# Reading a nanobody interface with VapC

The surface this nanobody covers is made of helices and loops, with a hydrophobic patch, a cluster of acidic side chains and several basic ones. It belongs to the tRNA(fMet)-specific endonuclease VapC from Thermaceae.

Target sequence: MKIVLDTNVLIAALLKKGKAYRLVVTFGLEKERFEIVTAIEQLNELKRVLREKFPGVLSPQEIGHFISLFRQAAILVRPTQGVKASPDPDDDIILAIAVASKADYLVSGDKNHLLQLKKINSTKIVSLSWLLKKIAPYGR

Starting nanobody: EVQLVESGGGLVQPGRSLTLSCAASGFTVSNYDMGWYRQAPGKQRELVAAILGDLTFYADSVKGRFTISRDNAKNSIYLQMNSLRPEDTALYYCAASKSGSAKLYWGQGTQVTVSS

The predicted pose of the binder on its target:
């Protein structure tokens, strides 16, 4: 099962041990219940957001360590060029990764506007809560 | 046009409380990452509190004293500041960003001064 994680889900996982942490760290990285797909462009954007929006929250060493672990665990793809399926151009890179990888799911935040799209090609766009119930119906 | 207007700053004595407000226009606050930042004279701007979807975040220096909240009906966010200390003296900014973007939209700031 291949999953693309919205950058905001990755950020939330780094900031607090909640639903995003459980999906990304516990089930994705530690238990390996699914294959994570990403691109260099997403990893660069993640670094930029952490530096610009969350100054002083994580040290440069902590950011670098997470990016290194995430990159080693994930499948890297080149995003498909020209993907414009959302009215928000900031979504284009995440959608392009999903298209390029033929991911089963694209996971976004529970109230994210990206959920209104429902799918792109064969990739289903789902909420964080929905996927947690699918992979861990009893919380485990 | 994205606009953020802060209000509620002022001069208060140590140990007192203050509520900051940020009214947003040109976007819906529930669809954006929202935050409060502050900058003291001669210091770099720092993150105080943020709302990221359903997640709230607080800087260690304000945990247990400050509370960020969102009112979707008024398209606004708030910062409740309790047990204020002189080191909380700063210009406080409301900021907004689209989910997953590094670009921040800023308000003009509201001054908070904590002094005897």
């Amino acid at each position: 099962m291949k999953i693309v994680l919205d950058t905001n889900v990755l950020i939330a996982a780094l900031l607090k041990k909640g639903k995003a942490y459980r999906l990304v760290v516990t089930f994705g990285l530690e238990k390996e219940r699914f294959e994570i797909v990403t691109a260099i462009e997403q990893l660069n954007e993640l670094k930029r957001v952490l530096r610009e929006k969350f100054p002083g929250v994580l040290s440069p060493q902590e950011i670098g360590h997470f990016i290194s672990l995430f990159r080693q665990a994930a499948i890297l793809v080149r995003p498909t060029q020209g993907v414009k399926a959302s009215p928000d151009p900031d979504d284009d890179i995440i959608l392009a990764i999903a298209v390029a990888s033929k991911a089963d799911y694209l996971v976004s935040g529970d109230k994210n506007h990206l959920l209104q799209l429902k799918k792109i090609n064969s990739t289903k766009i789902v909420s964080l809560s929905w996927l947690l119930k699918k992979i861990a119906p009893y919380g485990r | 046009e994205v606009q953020l207007v802060e209000s509620g700053g002022g001069l208060v004595q140590p140990g007192r409380s203050l509520t900051l407000s940020c009214a947003a226009s040109g976007f819906t606050v529930s669809n954006y990452d929202m935050g409060w930042y502050r900058q003291a004279p001669g210091k770099q701007r720092e993150l105080v509190a943020a709302i990221l979807g359903d997640l709230t975040f607080y800087a260690d220096s304000v945990k247990g004293r400050f509370t960020i909240s969102r009112d979707n009906a008024k398209n606004s966010i708030y910062l409740q500041m309790n047990s204020l200390r002189p080191e909380d003296t700063a210009l406080y900014y409301c900021a907004a960003s689209k989910s997953g973007s590094a670009k921040l939209y800023w308000g003009q700031g509201t001054q908070v001064t904590v002094s005897s």

All structures and outcomes here are computed, with a score for the predicted interface deciding each verdict in place of an experiment. Each mutant is compared with the parent sequence, the best design so far. Numbering is sequential along each chain and follows no antibody scheme.

## 1. K98H and S101D

In the binder's CDR3, Lys98 grazes target Lys53 and Asp88, while Ser101 hydrogen-bonds through its backbone to that lysine. What happens with K98H and S101D?

The mutant scores far below the parent sequence and cannot be placed reliably on the target. Nearby target carboxylates may repel the new aspartate.

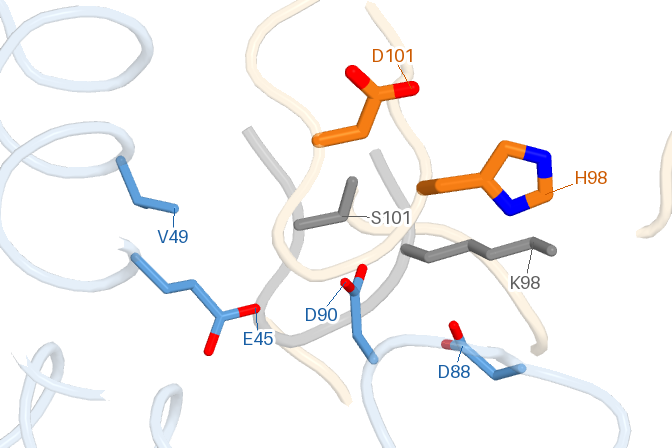
S101D and K98H near target Glu45, Asp88 and Asp90, with old side chains gray, new ones orange and target residues blue. These views use one predicted model apiece and draw its polar contacts as dashes; the discussion ignores those that don't recur across predictions.

## 2. L52I and L104D

Binder Leu52, in CDR2, rests on target Phe54, and Leu104, in CDR3, on target Lys53. How do L52I and L104D fare?

They are predicted to be severely damaging, and the binding geometry becomes uncertain. Altered branching or the loss of a hydrophobic side chain could spoil the packing.

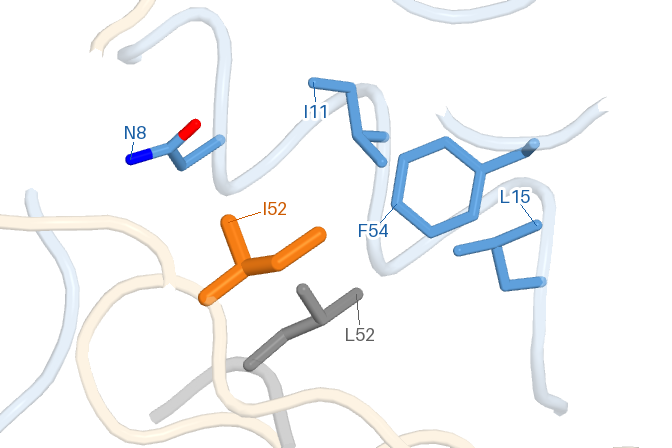
L52I beside target Asn8, Ile11, Leu15 and Phe54.

## 3. L52A and A102Y

L52A shortens the same leucine over target Phe54, while A102Y enlarges a CDR3 alanine lying against target Arg48, Val49 and Glu52. What does this redistribution of bulk do?

By the score it is far inferior, with no dependable pose. Tyrosine may crowd the target helix, and alanine may leave a gap.

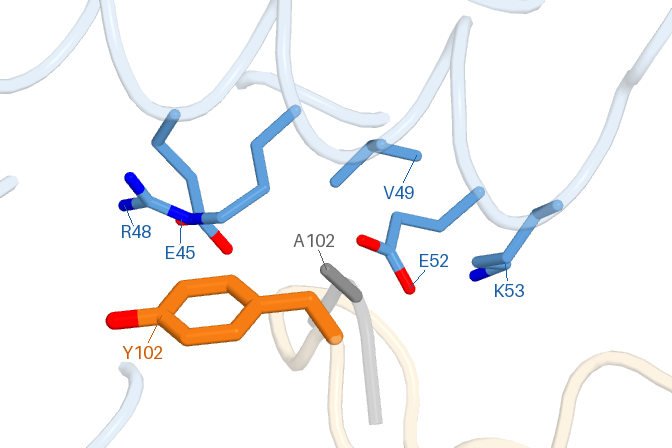
A102Y laid onto the earlier design's pose, near target Arg48, Val49 and Glu52.

## 4. D33T, F57V and A102Y

CDR1 Asp33 forms a salt bridge with target Lys53, and CDR2 Phe57 touches target Val57. What if D33T and F57V accompany A102Y?

Predicted binding is greatly impaired, and no trustworthy arrangement emerges. Lost charge pairing, reduced packing and crowding are all plausible causes.

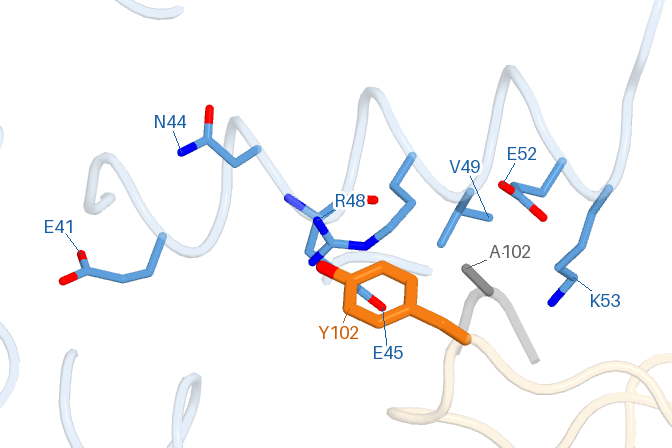
A102Y overlaid on the earlier design's pose, beside target Glu45, Arg48, Val49 and Glu52.

## 5. K98R and L104I

Binder Lys98 only brushes the target, while Leu104 leans on target Lys53. Do the conservative mutations K98R and L104I matter?

They are predicted to be tolerated, scoring about level, so the parent sequence stays. Ile104 keeps the packing, and Arg98 forms salt bridges with target Asp88 and Asp90. The cost of desolvating these charges may offset their attraction.

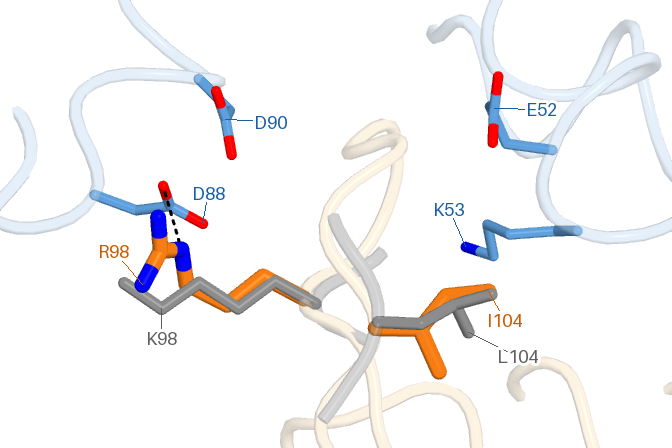
K98R and L104I with target Lys53, Asp88 and Asp90.

## 6. G53D and S99G

CDR2 Gly53 has no consistent partner, and CDR3 Ser99 hydrogen-bonds to target Asn8. What follows from G53D and S99G?

This mutant scores above the parent sequence and replaces it. Binder Asp53 meets target Gly109, while Gly99 only skims target Asn8, which now hydrogen-bonds to binder Asp33. Either added contact or a more flexible CDR3 could be responsible.

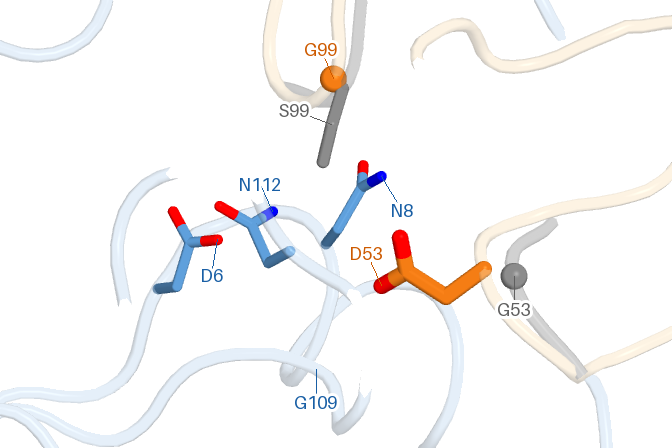
S99G and G53D near target Asp6, Asn8 and Gly109.

## 7. S101G and A102T

The backbone of binder Ser101 bonds to target Lys53, and Ala102 sits against target Arg48 and Val49. Where do S101G and A102T leave the design?

It falls far below the parent sequence, without a reliable pose. Glycine may loosen this turn, or branched threonine may fit poorly against the helix.

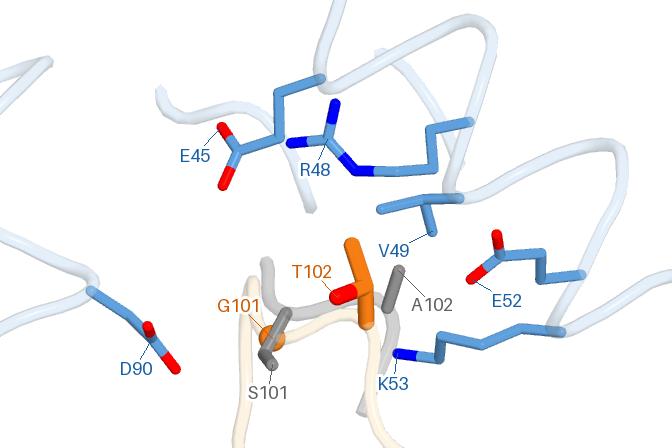
A102T and S101G near target Arg48, Val49 and Lys53.

## 8. T56V and G100A

CDR2 Thr56 makes no lasting contact, while the backbone of CDR3 Gly100 hydrogen-bonds to target Asn8. What do T56V and G100A bring?

The score is essentially unchanged, and neither is kept. Val56 grazes target Lys16, and Ala100 touches target Asn8 and bonds through its backbone to target Lys53. Binder Asp33, however, loses its salt bridge and hydrogen bond, so gains and losses may cancel.

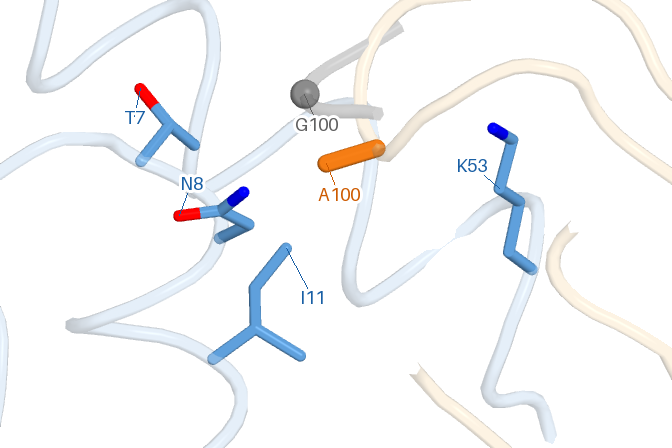
G100A among target Thr7, Asn8, Ile11 and Lys53.

## 9. K98Y, G99S and S101K

In CDR3, Lys98 now pairs with target Asp88, Gly99 skims target Asn8, and Ser101 holds its backbone bond to target Lys53. How do K98Y, G99S and S101K compare?

The combination is superior by the score and becomes the parent sequence. Tyr98 lies against target Asp88 and hydrogen-bonds to target Asp91 and His113, while Ser99 regains its bond to Asn8. Lys101 keeps the backbone bond, adding a salt bridge with target Glu45 and a hydrogen bond to the backbone of target Asp90. A long cation and a hydroxyl-bearing ring plausibly suit this acidic region, though no mutation can be credited alone.

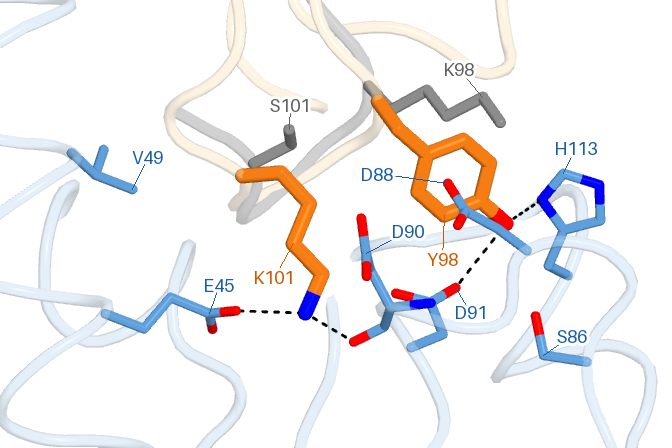
S101K and K98Y with target Glu45, Asp88, Asp90, Asp91 and His113.

## 10. N31L and L55F

CDR1 Asn31 hydrogen-bonds to target Asn112 and touches target His113. CDR2 Leu55 covers target Ala12, Leu15 and Lys16. What is the effect of N31L and L55F?

The pair is predicted to improve binding and is carried forward. Leu31 retains only a glancing contact with His113, while Phe55 covers the same residues as before. Binder Leu52 gains contact with target Ile11, and binder Phe57 with target Phe54, suggesting that fuller hydrophobic packing outweighs the lost hydrogen bond.

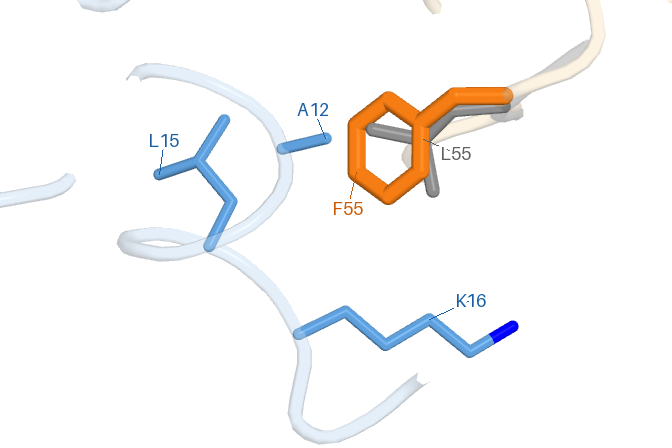
L55F against target Ala12, Leu15 and Lys16.

## 11. D53A, S99L and A102T

Binder Asp53 touches target Gly109, close to the like charge of target Asp6. Ser99 bonds to target Asn8, and Ala102 lies on the helix around target Val49. What comes of D53A, S99L and A102T?

The mutant is far inferior by the score, and its placement is unresolved. Any relief of repulsion may be outweighed by losing serine's hydroxyl or crowding CDR3.

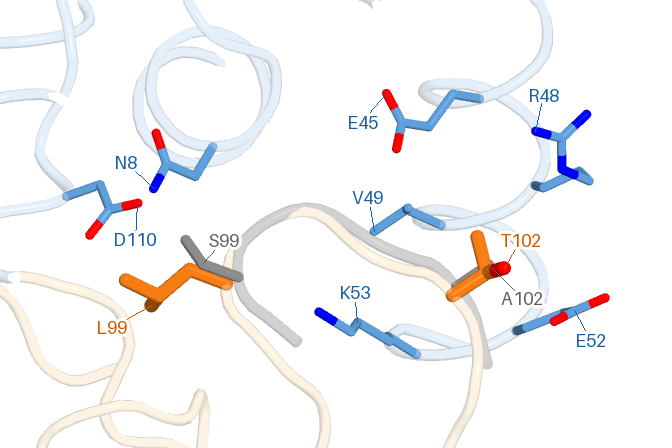
A102T and S99L near target Asn8, Arg48, Val49 and Glu52.

## 12. D53L, F55Y and G100K

Binder Gly100 lightly contacts target Thr7, Asn8, Glu45, Val49 and Lys53. What if G100K joins D53L, beside target Gly109, and F55Y, over target Ala12, Leu15 and Lys16?

Together they are predicted to impair binding severely. Lys100 forms salt bridges with target Asp6 and Asp91, and Leu53 still meets Gly109. Yet Tyr55 loses Leu15, and binder Leu52 loses target Asn8 and Ile11, so accommodating the new groups may displace CDR2.

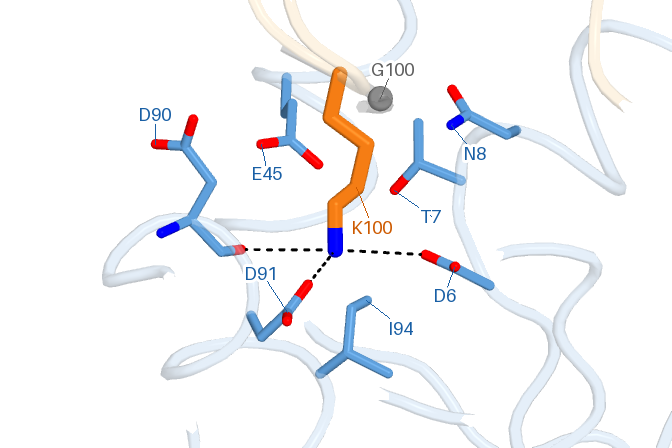
G100K among target Asp6, Thr7, Asn8 and Asp91.

## 13. F55L and K101S

Binder Phe55 covers the patch around target Leu15, and Lys101 engages target Glu45 and Asp90. What happens when F55L and K101S restore the starting residues?

The mutant scores below the parent sequence. Leu55 misses Leu15, and Ser101 keeps only the backbone bond to target Lys53. Either loss could explain the decline.

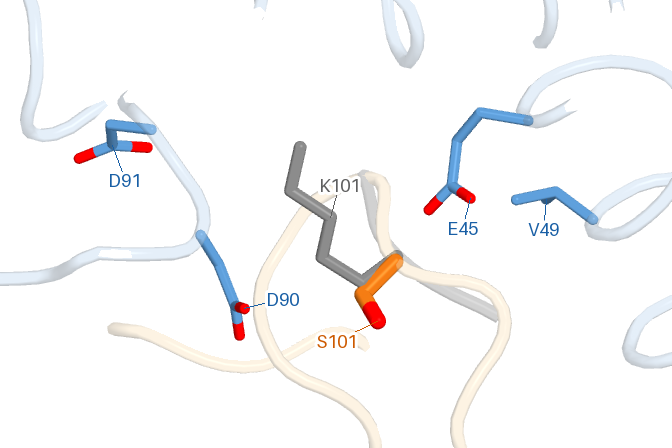
K101S near target Glu45, Val49, Asp90 and Asp91.

## 14. D53I and K101T

With binder Asp53 against target Gly109 and Lys101 paired with target Glu45, how do D53I and K101T perform?

They are predicted to be damaging. Ile53 contacts target Lys111, and Thr101 retains the backbone bond without the salt bridge. That missing charge probably contributes, although binder Leu52 also loses target Asn8 and Ile11.

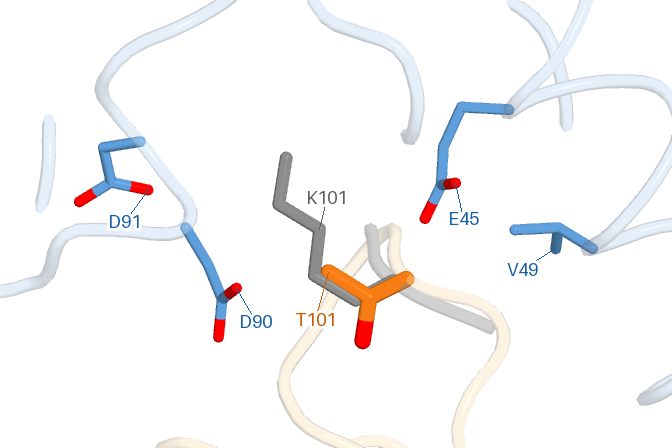
K101T beside target Glu45, Val49, Asp90 and Asp91.

## 15. Y98N, K101D and K103H

In CDR3, Tyr98 bonds to target Asp91 and His113, Lys101 pairs with target Glu45, and Lys103 has no regular partner. What should we expect from Y98N, K101D and K103H?

The score puts this mutant far below the parent sequence. Asn98 and Asp101 make only backbone bonds to target Lys53, His103 stays unengaged, and binder Phe55 leaves target Leu15 and Lys16. Asp101 also lies near target Asp90, so repulsion likely compounds the lost contacts.

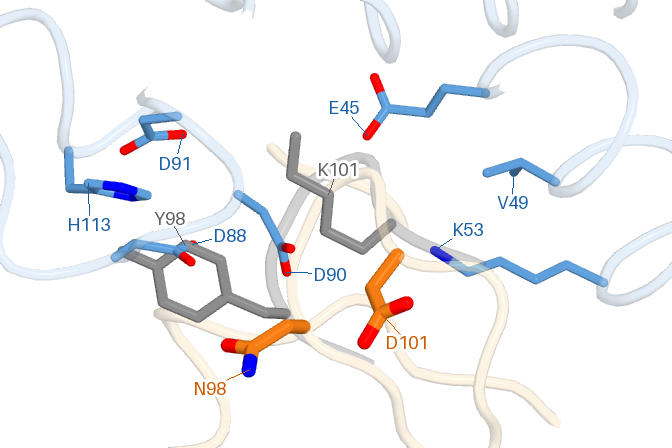
K101D and Y98N with target Glu45, Lys53, Asp90, Asp91 and His113.

## 16. D53L, F55Y and G100Q

Return to binder Asp53 on target Gly109, Phe55 on the hydrophobic patch, and Gly100 grazing the area around target Asn8. How do D53L and F55Y fare with the uncharged G100Q?

This mutant is also far inferior by the score. Gln100 hydrogen-bonds to target Asp6 and Leu53 reaches Asn8, but Tyr55 keeps only target Ala12, and binder Leu52 and Phe57 leave target Phe54. Disturbed packing is the likely cause, whether from bulk at position 100 or from the CDR2 mutations.

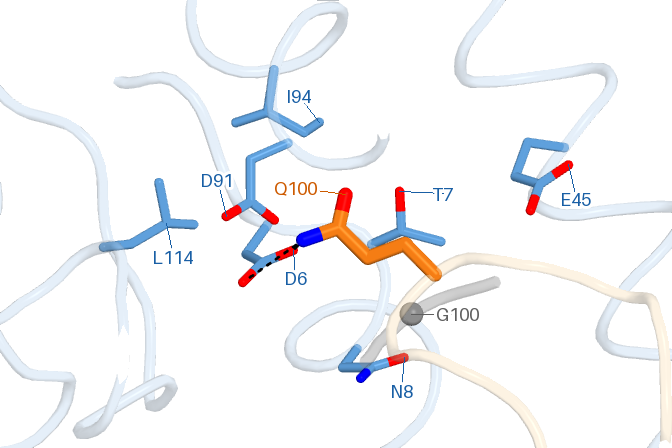
G100Q among target Asp6, Thr7 and Asn8.

## 17. D53A, Y98K and K101S

Binder Asp53 touches target Gly109, while Tyr98 and Lys101 engage the acidic cluster. What results from D53A, Y98K and K101S, which shift a positive charge along CDR3?

Predicted binding is sharply impaired. Ala53 merely brushes target Lys111, Lys98 skims target Lys53 and Asp90, and Ser101 keeps only its backbone bond. Binder Leu52 loses packing too. The relocated lysine apparently cannot make up for what is removed.

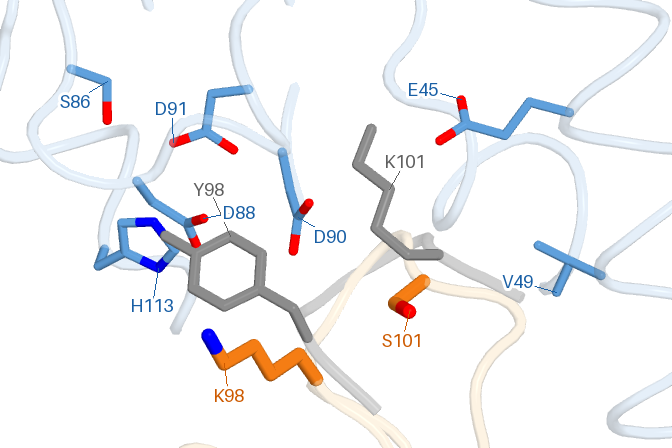
K101S and Y98K near target Glu45, Asp88, Asp90, Asp91 and His113.

## What this surface asks of a binder

The best design is mutant 10, which carries N31L, G53D, L55F, K98Y and S101K and scores far above the start.

Final nanobody: EVQLVESGGGLVQPGRSLTLSCAASGFTVSLYDMGWYRQAPGKQRELVAAILDDFTFYADSVKGRFTISRDNAKNSIYLQMNSLRPEDTALYYCAASYSGKAKLYWGQGTQVTVSS

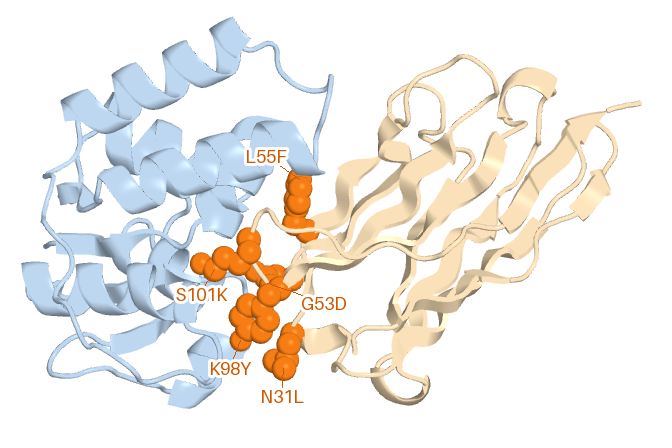
The final complex, with the target pale blue, the binder pale orange and side chains that differ from the start as orange spheres.

Because mutations come in groups, preferences at single positions are inferences. The predictions favor binder Tyr98 and Lys101 at the acidic cluster, one supplying a ring with a hydroxyl and the other a long, positive side chain. They favor hydrophobic Leu52, Phe55 and Phe57 over the patch containing target Ile11, Leu15, Phe54 and Val57. Target Lys53 is held by binder Asp33, Tyr37, Ser97 and Leu104, while target Asn8 takes hydrogen bonds from binder Asp33 and Ser99.

The predictions disfavor combinations with aspartate at binder position 101 or 104, long side chains at 100, or threonine or tyrosine in place of Ala102. They also weigh against new salt bridges or hydrogen bonds that come at the expense of CDR2's hydrophobic packing.